A binder to this site on an SRPBCC family protein from Streptosporangiales faced a mixed chemical problem: acidic and basic side chains, an aromatic ring and exposed backbone all lay close together, and any polar group buried on binding would need a partner in place of water. All structures and binding outcomes described here were computed predictions, not laboratory measurements.

The target sequence was: MRLLRGRVPSGLALQRGERPLASAPTRGGSHVVATTTALHLPTESGGFTRLPWEHVDQASWKDGWLHVHETSGGAEHHVRLTDPGSVPETVRERVTSTIAVSHHAKLPGGAKVRIAGRRPASGGDVRWSFVFDAGLDPDDPGLRAQAEQALQDLRRQTGL

The starting nanobody, numbered sequentially rather than by an antibody scheme, was: QVQLVESGGGLVQTGDSLRLSCAASGRTSSIFAMGWFRQAPGKERELVAAINWNNGRTYYADFAKGRFTISRDNAKNMLYLRMSSLKPEDTAVYYCAATEDTTGPRNLEAYDYWGQGTQVTVSS

A model of the two together, with the target as the first chain:
Amino acid sequence: MRLLRGRVPSGLALQRGERPLASAPTRGGSHVVATTTALHLPTESGGFTRLPWEHVDQASWKDGWLHVHETSGGAEHHVRLTDPGSVPETVRERVTSTIAVSHHAKLPGGAKVRIAGRRPASGGDVRWSFVFDAGLDPDDPGLRAQAEQALQDLRRQTGL
Amino acid sequence: QVQLVESGGGLVQTGDSLRLSCAASGRTSSIFAMGWFRQAPGKERELVAAINWNNGRTYYADFAKGRFTISRDNAKNMLYLRMSSLKPEDTAVYYCAATEDTTGPRNLEAYDYWGQGTQVTVSS
């Protein structure tokens, strides 16, 4: 099946009001599709996972690879695109456009965390997430309690 | 940047078992999945089995189900294929392969790193 740029591949479910902006074929006959509200990535099971833009912490394009790192939980996606079209640029613009706050904090005890606040492209309240330095346990209850306090201080300071 | 070396091929008889090994070296931390593929003379290369390198989920071609077992040893960076109840139609060059692409553990086209292959010949 030939997929023209801008068309939605078979089997992709879009939400109400969600429109495709860019797409590119993967090396498996599937596609990466960037929309107004989300990035759709093929899964190893043959379908798509929908990743709202505010759930993306970082995305990069290098040497033919699209790398996508999710917020909270840290899932990674590595997708080879030999004919990327406008997908890399669209992904960068959409992820960047979600950023409301990015703040680096040093917690009691010396641990470092980045507090990110992102606005959903579909509308709604800011979504907050923590990115702890490597080597720290993101599930440590004490660490999370300290990060939550830092977040409350940040929200008071910014009014978000 | 990933090097793959197969071993364990050879000549066996119908009904025999054989274990293939694949040693991975280089930048192995980036591997998402590894797989075994085979190519018989005059045929296209085809998936035999694949394994997600991190969580161990396995995928098998229909002809391999029930007869072949893929496994891994992450500590030694080794991939294995145990083949049992071998038939003449299993005669092929068997290739070890690896991919960093998270979208395609079952997809031949997603694999960038290939071994040189090991011949398996199953006689009547």
């Amino acid at each position: 099946m030939r997929l023209l740029r801008g068309r939605v591949p078979s089997g992709l479910a879009l939400q109400r009001g969600e429109r495709p902006l860019a797409s590119a074929p993967t090396r498996g006959g599937s596609h990466v599709v960037a929309t107004t509200t989300a990035l759709h990535l093929p899964t190893e099971s043959g379908g798509f996972t929908r990743l709202p833009w505010e759930h993306v912490d970082q995305a990069s394009w290098k040497d033919g690879w699209l790398h996508v790192h999710e917020t909270s939980g840290g899932a990674e996606h590595h997708v080879r695109l030999t004919d990327p079209g406008s997908v890399p640029e669209t992904v960068r613009e959409r992820v960047t456009s979600t950023i409301a706050v990015s703040h680096h904090a040093k917690l009691p005890g010396g641990a470092k965390v980045r507090i990110a606040g992102r606005r959903p492209a579909s509308g709604g309240d800011v979504r907050w997430s923590f990115v702890f330095d490597a080597g720290l346990d993101p599930d440590d209850p004490g660490l999370r309690a300290q990060a939550e306090q830092a977040l409350q201080d940040l929200r008071r300071q910014t009014g978000l | 940047q990933v090097q793959l070396v197969e071993s364990g091929g050879g000549l066996v008889q119908t009904g025999d078992s054989l274990r293939l090994s694949c040693a991975a070296s280089g930048r192995t931390s980036s591997i998402f999945a590894m797989g075994w593929f085979r190519q018989a003379p005059g045929k296209e290369r085809e998936l035999v089995a694949a394994i997600n390198w991190n969580n161990g989920r396995t995928y098998y071609a229909d002809f391999a189900k029930g007869r072949f077992t893929i496994s891994r040893d992450n500590a030694k960076n080794m991939l294995y294929l145990r083949m049992s109840s071998l038939k003449p139609e299993d005669t092929a060059v068997y290739y070890c392969a690896a991919t960093e692409d998270t979208t395609g553990p079952r997809n031949l086209e997603a694999y960038d790193y290939w071994g040189q292959g090991t011949q398996v010949t199953v006689s009547s």

In the starting model, the binder's CDR3 ran along the target strand containing His78 and reached loop residues Arg27 and Gly28. Binder Phe32 in CDR1, with Asn52 and Tyr59 in CDR2, met target Glu44. Each mutant was made from the best design so far, the current lead, and compared with it.

## Mutant 1: positions 59 and 102

Changing Tyr59 to His and Thr102 to His gave a mutant that scored below the starting design. Tyr59 had hydrogen-bonded to target Glu44, while Thr102 in CDR3 had rested against target His77 and His78 and hydrogen-bonded to the His78 backbone. The mutant could not be placed reliably, leaving its contacts unknown.

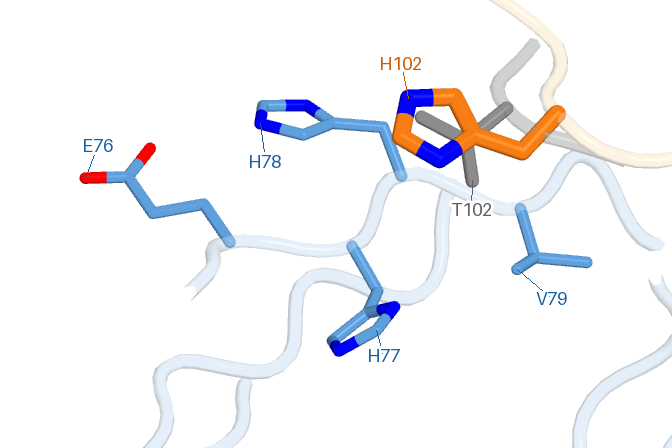
Thr102 to His is shown near target His77 and His78, with the old side chain gray, the new one orange and target residues blue. Only one of the repeated predictions is pictured each time, with dashes for its possible hydrogen bonds; the text goes by what most predictions agree on, which may be fewer bonds.

## Mutant 2: position 102

On its own, Thr102 to His also scored below the starting design. Again no dependable binding mode emerged. An imidazole ring may be too bulky where the two backbones pair closely.

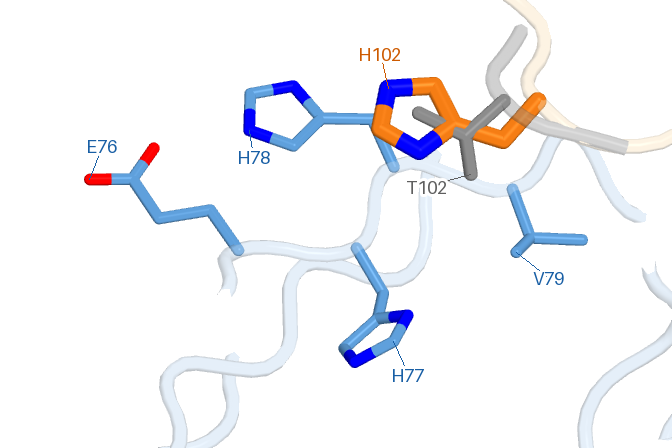
Thr102 to His is shown beside target Glu76 through Val79.

## Mutant 3: position 103

Thr103 to Ala, in CDR3, scored above the starting design and became the current lead. Threonine had contacted target Pro42 and Val79, whereas alanine kept only Pro42, and binder Asn107 lost a hydrogen bond to the target Arg27 backbone. These losses did not explain the gain, though removing a hydroxyl from nonpolar surroundings may have lowered the cost of shedding water.

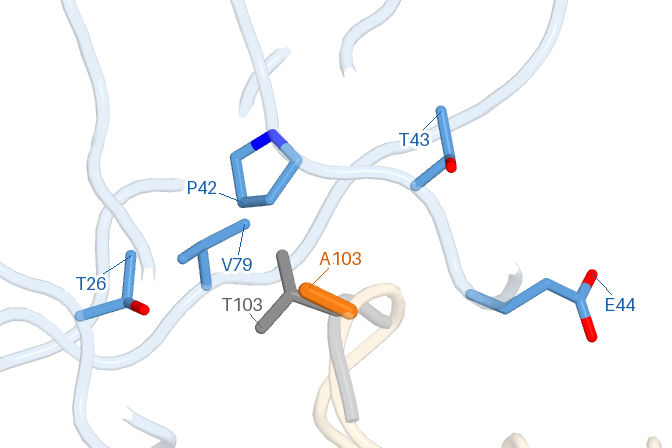
Thr103 to Ala is shown with target Pro42 and Val79.

## Mutant 4: positions 102 and 103

Thr102 to Lys, combined with Ala103 to Thr, scored far below the current lead. The lead's contacts with target His77, His78 and Pro42 gave way to an uncertain placement. Lysine may have crowded the paired strand, but its effect could not be separated from the reversal at 103.

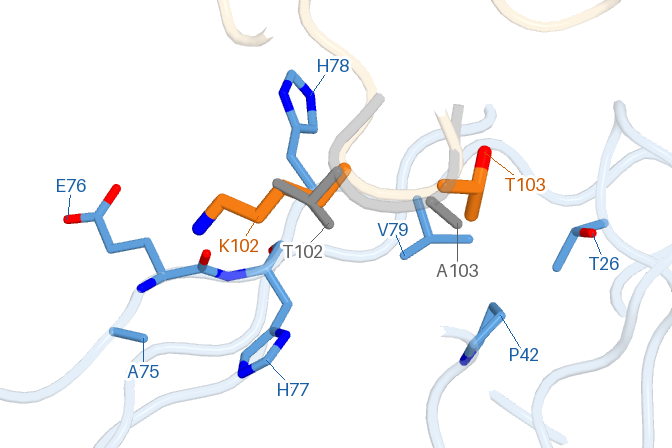
Thr102 to Lys and Ala103 to Thr are overlaid on the earlier pose, near target Pro42, His77 and His78.

## Mutant 5: position 112

With Asp112 to Met in CDR3, the design fell far below the current lead. Aspartate had formed a salt bridge with target Arg27, and the mutant had no trustworthy docking. The likely cause was that neutral methionine could not replace this charge pairing.

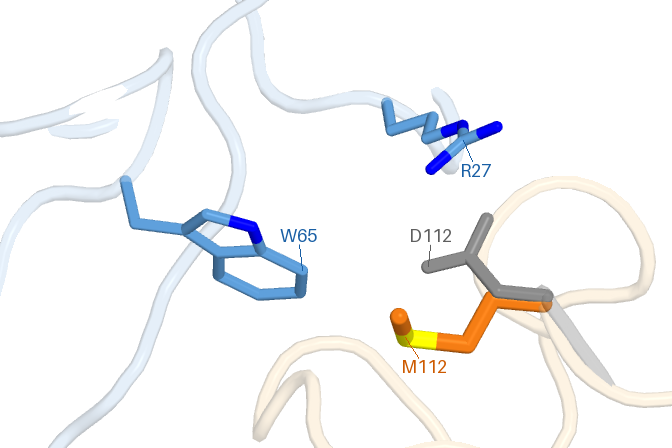
Asp112 to Met is overlaid on the earlier pose, beside target Arg27 and Trp65.

## Mutant 6: positions 57 and 112

Arg57 to Ser in CDR2, together with Asp112 to Trp, scored below the current lead. Arg57 had only grazed target Ser45, and serine made no lasting contact. The binder adopted a different pose, with Trp112 against target His104, Lys106 and Lys112, suggesting that the former salt bridge to Arg27 had helped specify the site.

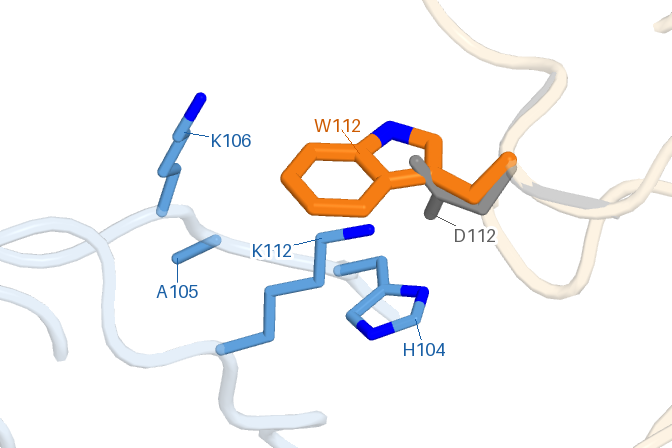
Asp112 to Trp is shown near target His104, Lys106 and Lys112, with the old binder overlaid on the new pose.

## Mutant 7: positions 54 and 103

The pairing of Asn54 to Gly with Ala103 to Thr scored below the current lead. Asn54 in CDR2 had lacked a stable target partner, Ala103 had touched target Pro42, and the new interface was unresolved. The result agreed with the earlier preference for alanine, although glycine might also have loosened CDR2.

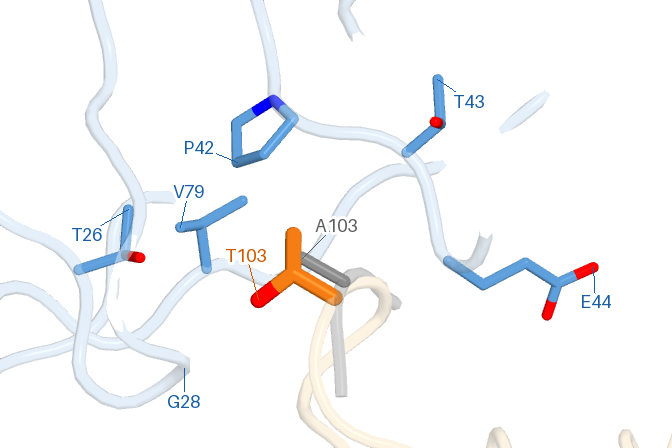
Ala103 to Thr is shown near target Pro42 and Val79.

## Mutant 8: position 109

Glu109 to Arg, in CDR3, scored far above the current lead and was carried forward alongside Ala103. Glutamate had lain against target Arg27 and hydrogen-bonded to it through its own backbone, whereas arginine merely brushed Arg27, Gly28 and Gly29. Direct contacts therefore did not account for the gain. The charge reversal may have eased repulsion within a loop that also held binder Glu100, Asp101 and Asp112.

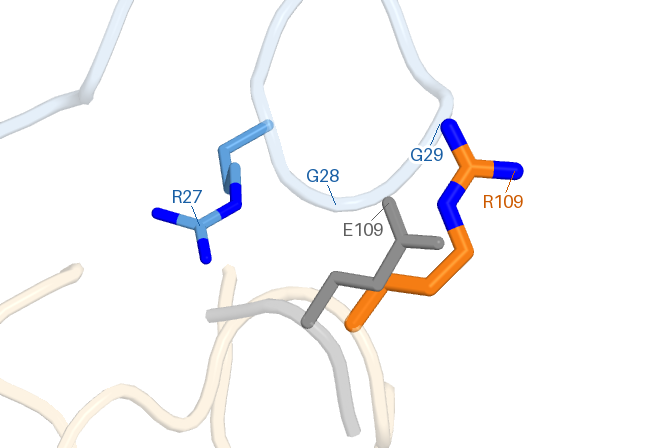
Glu109 to Arg is shown beside target Arg27, Gly28 and Gly29.

## Mutant 9: positions 32 and 101

A mutant carrying Phe32 to Ser and Asp101 to Tyr scored far below the current lead. Phe32 had leaned on target Glu44 and Asp101 on target Trp65, but neither replacement could be located with confidence. Lost aromatic surface in CDR1, or added bulk and lost charge in CDR3, could have been responsible.

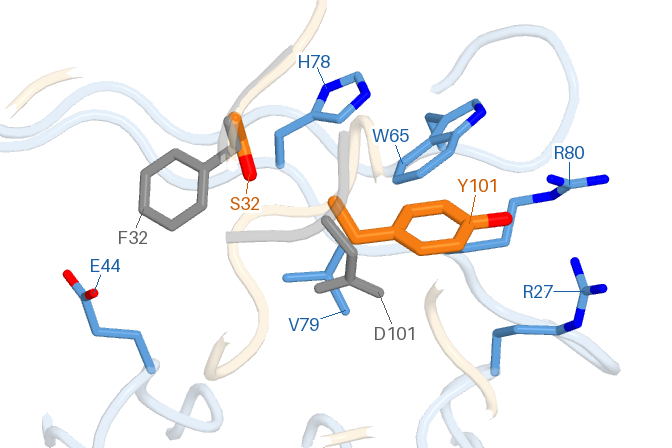
Asp101 to Tyr and Phe32 to Ser are overlaid on the earlier pose, near target Arg27, Glu44 and Trp65.

## Mutant 10: position 107

Asn107 to Gly, in CDR3, scored below the current lead. Asparagine had sat against target Gly28, which glycine scarcely reached. Because Gly28 has no side chain to offer, the binder probably had to supply the bulk for this contact.

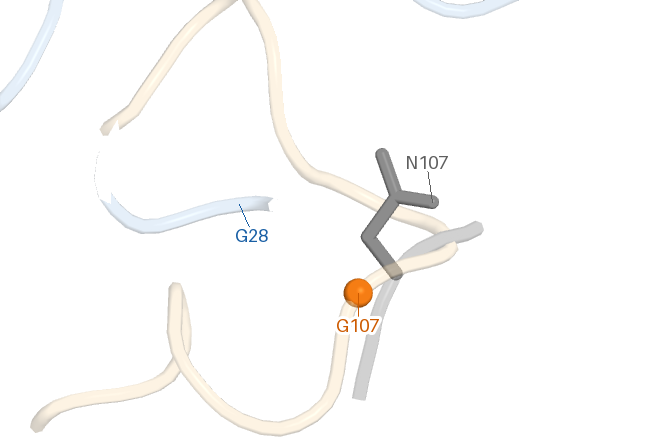
Asn107 to Gly is shown opposite target Gly28.

## Mutant 11: positions 102 and 103

Introducing Thr102 to Phe with Ala103 to Thr left the design far below the current lead. No credible arrangement replaced the contacts with target His77, His78 and Pro42. Crowding at 102 was again plausible, though confounded by the second edit.

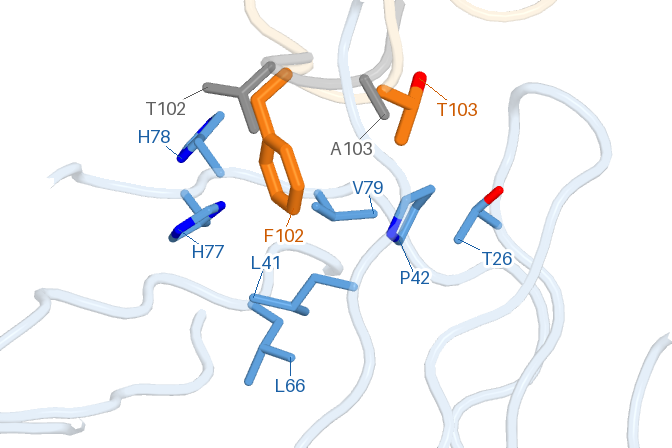
Thr102 to Phe and Ala103 to Thr are overlaid on the earlier pose, near target Pro42, His77 and His78.

## Mutant 12: positions 107 and 110

Together, Asn107 to Val and Ala110 to Asn scored above the current lead, and both CDR3 edits were kept. Valine preserved the contact with target Gly28. Where Ala110 had only skimmed that target loop, Asn110 hydrogen-bonded to the Gly28 backbone and, through its own backbone, to Arg27.

Nearby, binder Asp101 regained a salt bridge with target Arg27, and binder Arg109 gained a hydrogen bond to that residue's backbone. Binder Asp112 lost a salt bridge with target Arg80 but gained contact with target Trp65, which binder Glu100 ceased to touch. A better fit around the target loop seemed likely, but neither edit could be credited alone.

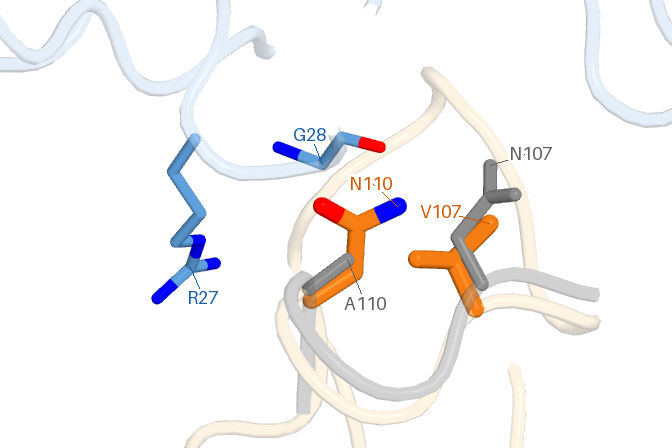
Ala110 to Asn and Asn107 to Val are shown with target Arg27 and Gly28.

## Mutant 13: position 110

Asn110 to Tyr scored below the current lead. Tyrosine kept the backbone bond to target Arg27, spread across Thr26 to Gly28 and hydrogen-bonded to Thr26, but gave up the bond to Gly28. Binder Arg109 also lost its own backbone's bond to Arg27, and binder Asp112 parted from target Trp65. The added surface apparently did not repay the disturbed network.

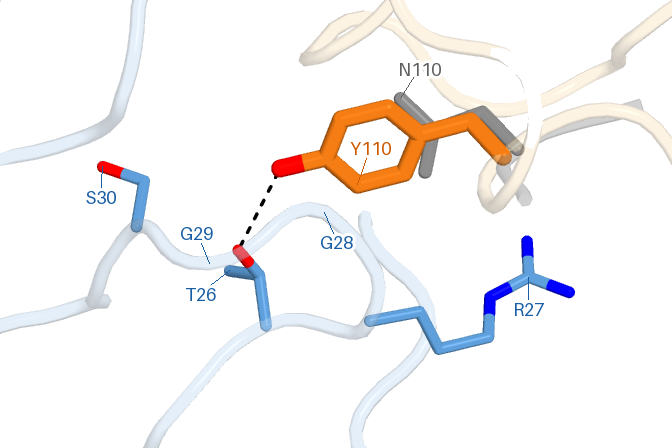
Asn110 to Tyr is shown along target Thr26 through Ser30.

## Mutant 14: positions 59 and 102

Tyr59 to Leu plus Thr102 to Leu scored far below the current lead. The mutant's position on the target was indeterminate. Leucine lacks a hydroxyl at either site, so lost hydrogen bonding to target Glu44, to the His78 backbone, or to both may have contributed.

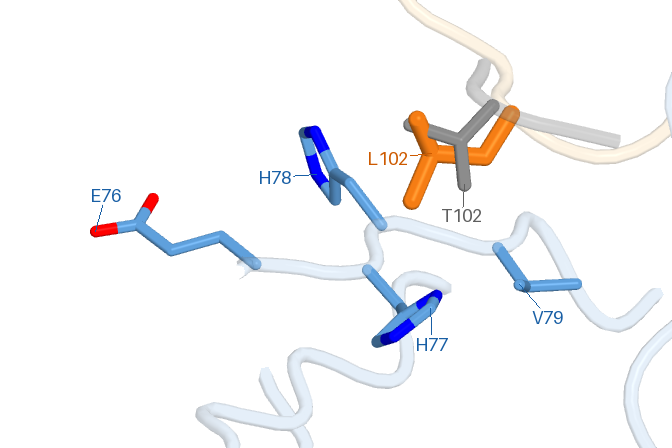
Thr102 to Leu is shown beside target Glu76 through Val79.

## Mutant 15: position 55

Asn55 to His, in CDR2, scored about level with the current lead and was not retained. Asparagine had made glancing contact with target Glu44, and histidine found no consistent partner, as would suit a peripheral position.

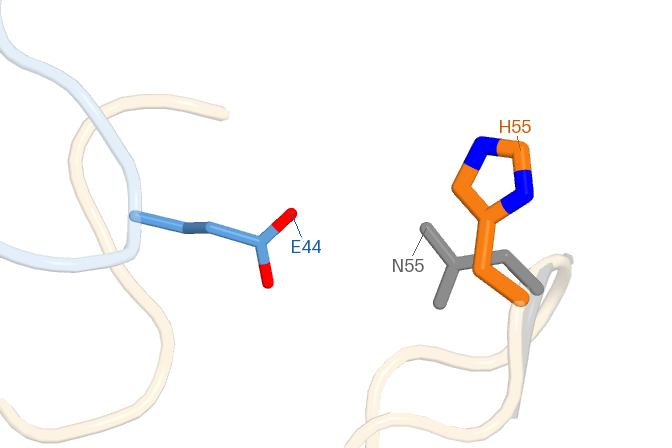
Asn55 to His is shown near target Glu44.

## Mutant 16: position 101

Changing Asp101 to Trp dropped the design far below the current lead. Aspartate had formed a salt bridge with target Arg27, contacted Trp65 and hydrogen-bonded to the Arg80 backbone. The mutant yielded no reliable complex, probably because a large, neutral indole could not fill those polar roles.

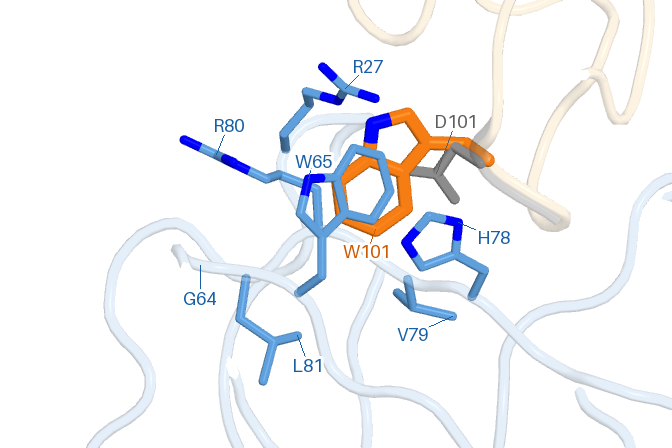
Asp101 to Trp is overlaid on the earlier pose, near target Arg27, Trp65 and Arg80.

## The resulting design

Mutant 12 was the best design overall, combining Thr103 to Ala, Asn107 to Val, Glu109 to Arg and Ala110 to Asn. It scored far above the start, with a confidently predicted interface.

Its sequence was: QVQLVESGGGLVQTGDSLRLSCAASGRTSSIFAMGWFRQAPGKERELVAAINWNNGRTYYADFAKGRFTISRDNAKNMLYLRMSSLKPEDTAVYYCAATEDTAGPRVLRNYDYWGQGTQVTVSS

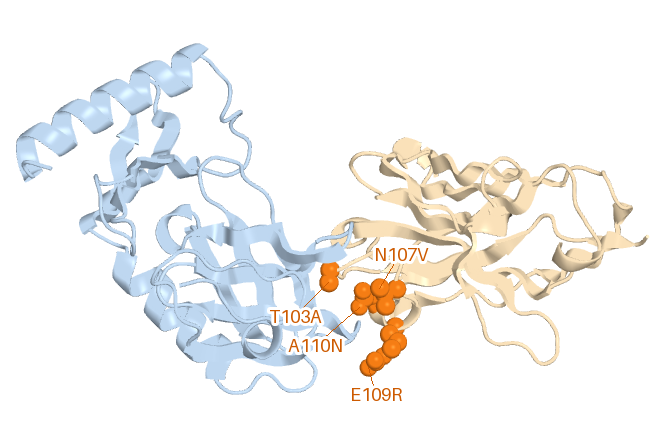
The final complex is shown with the target pale blue, the binder pale orange and side chains differing from the start as orange spheres.

The predictions favored an interface carried by CDR3, with binder Asp101 and Asp112 paired to target Arg27, a compact Thr102 along the His78 backbone, and a small Ala103 against Pro42. Around target Arg27 and Gly28, they favored arginine over glutamate at binder position 109, and Val107 combined with a hydrogen-bonding Asn110. Binder Phe32, Asn52 and Tyr59 continued to surround target Glu44, although none was tested alone. The predictions argued against larger residues at 102, removing the acid at 101 or 112, glycine at 107 and tyrosine at 110.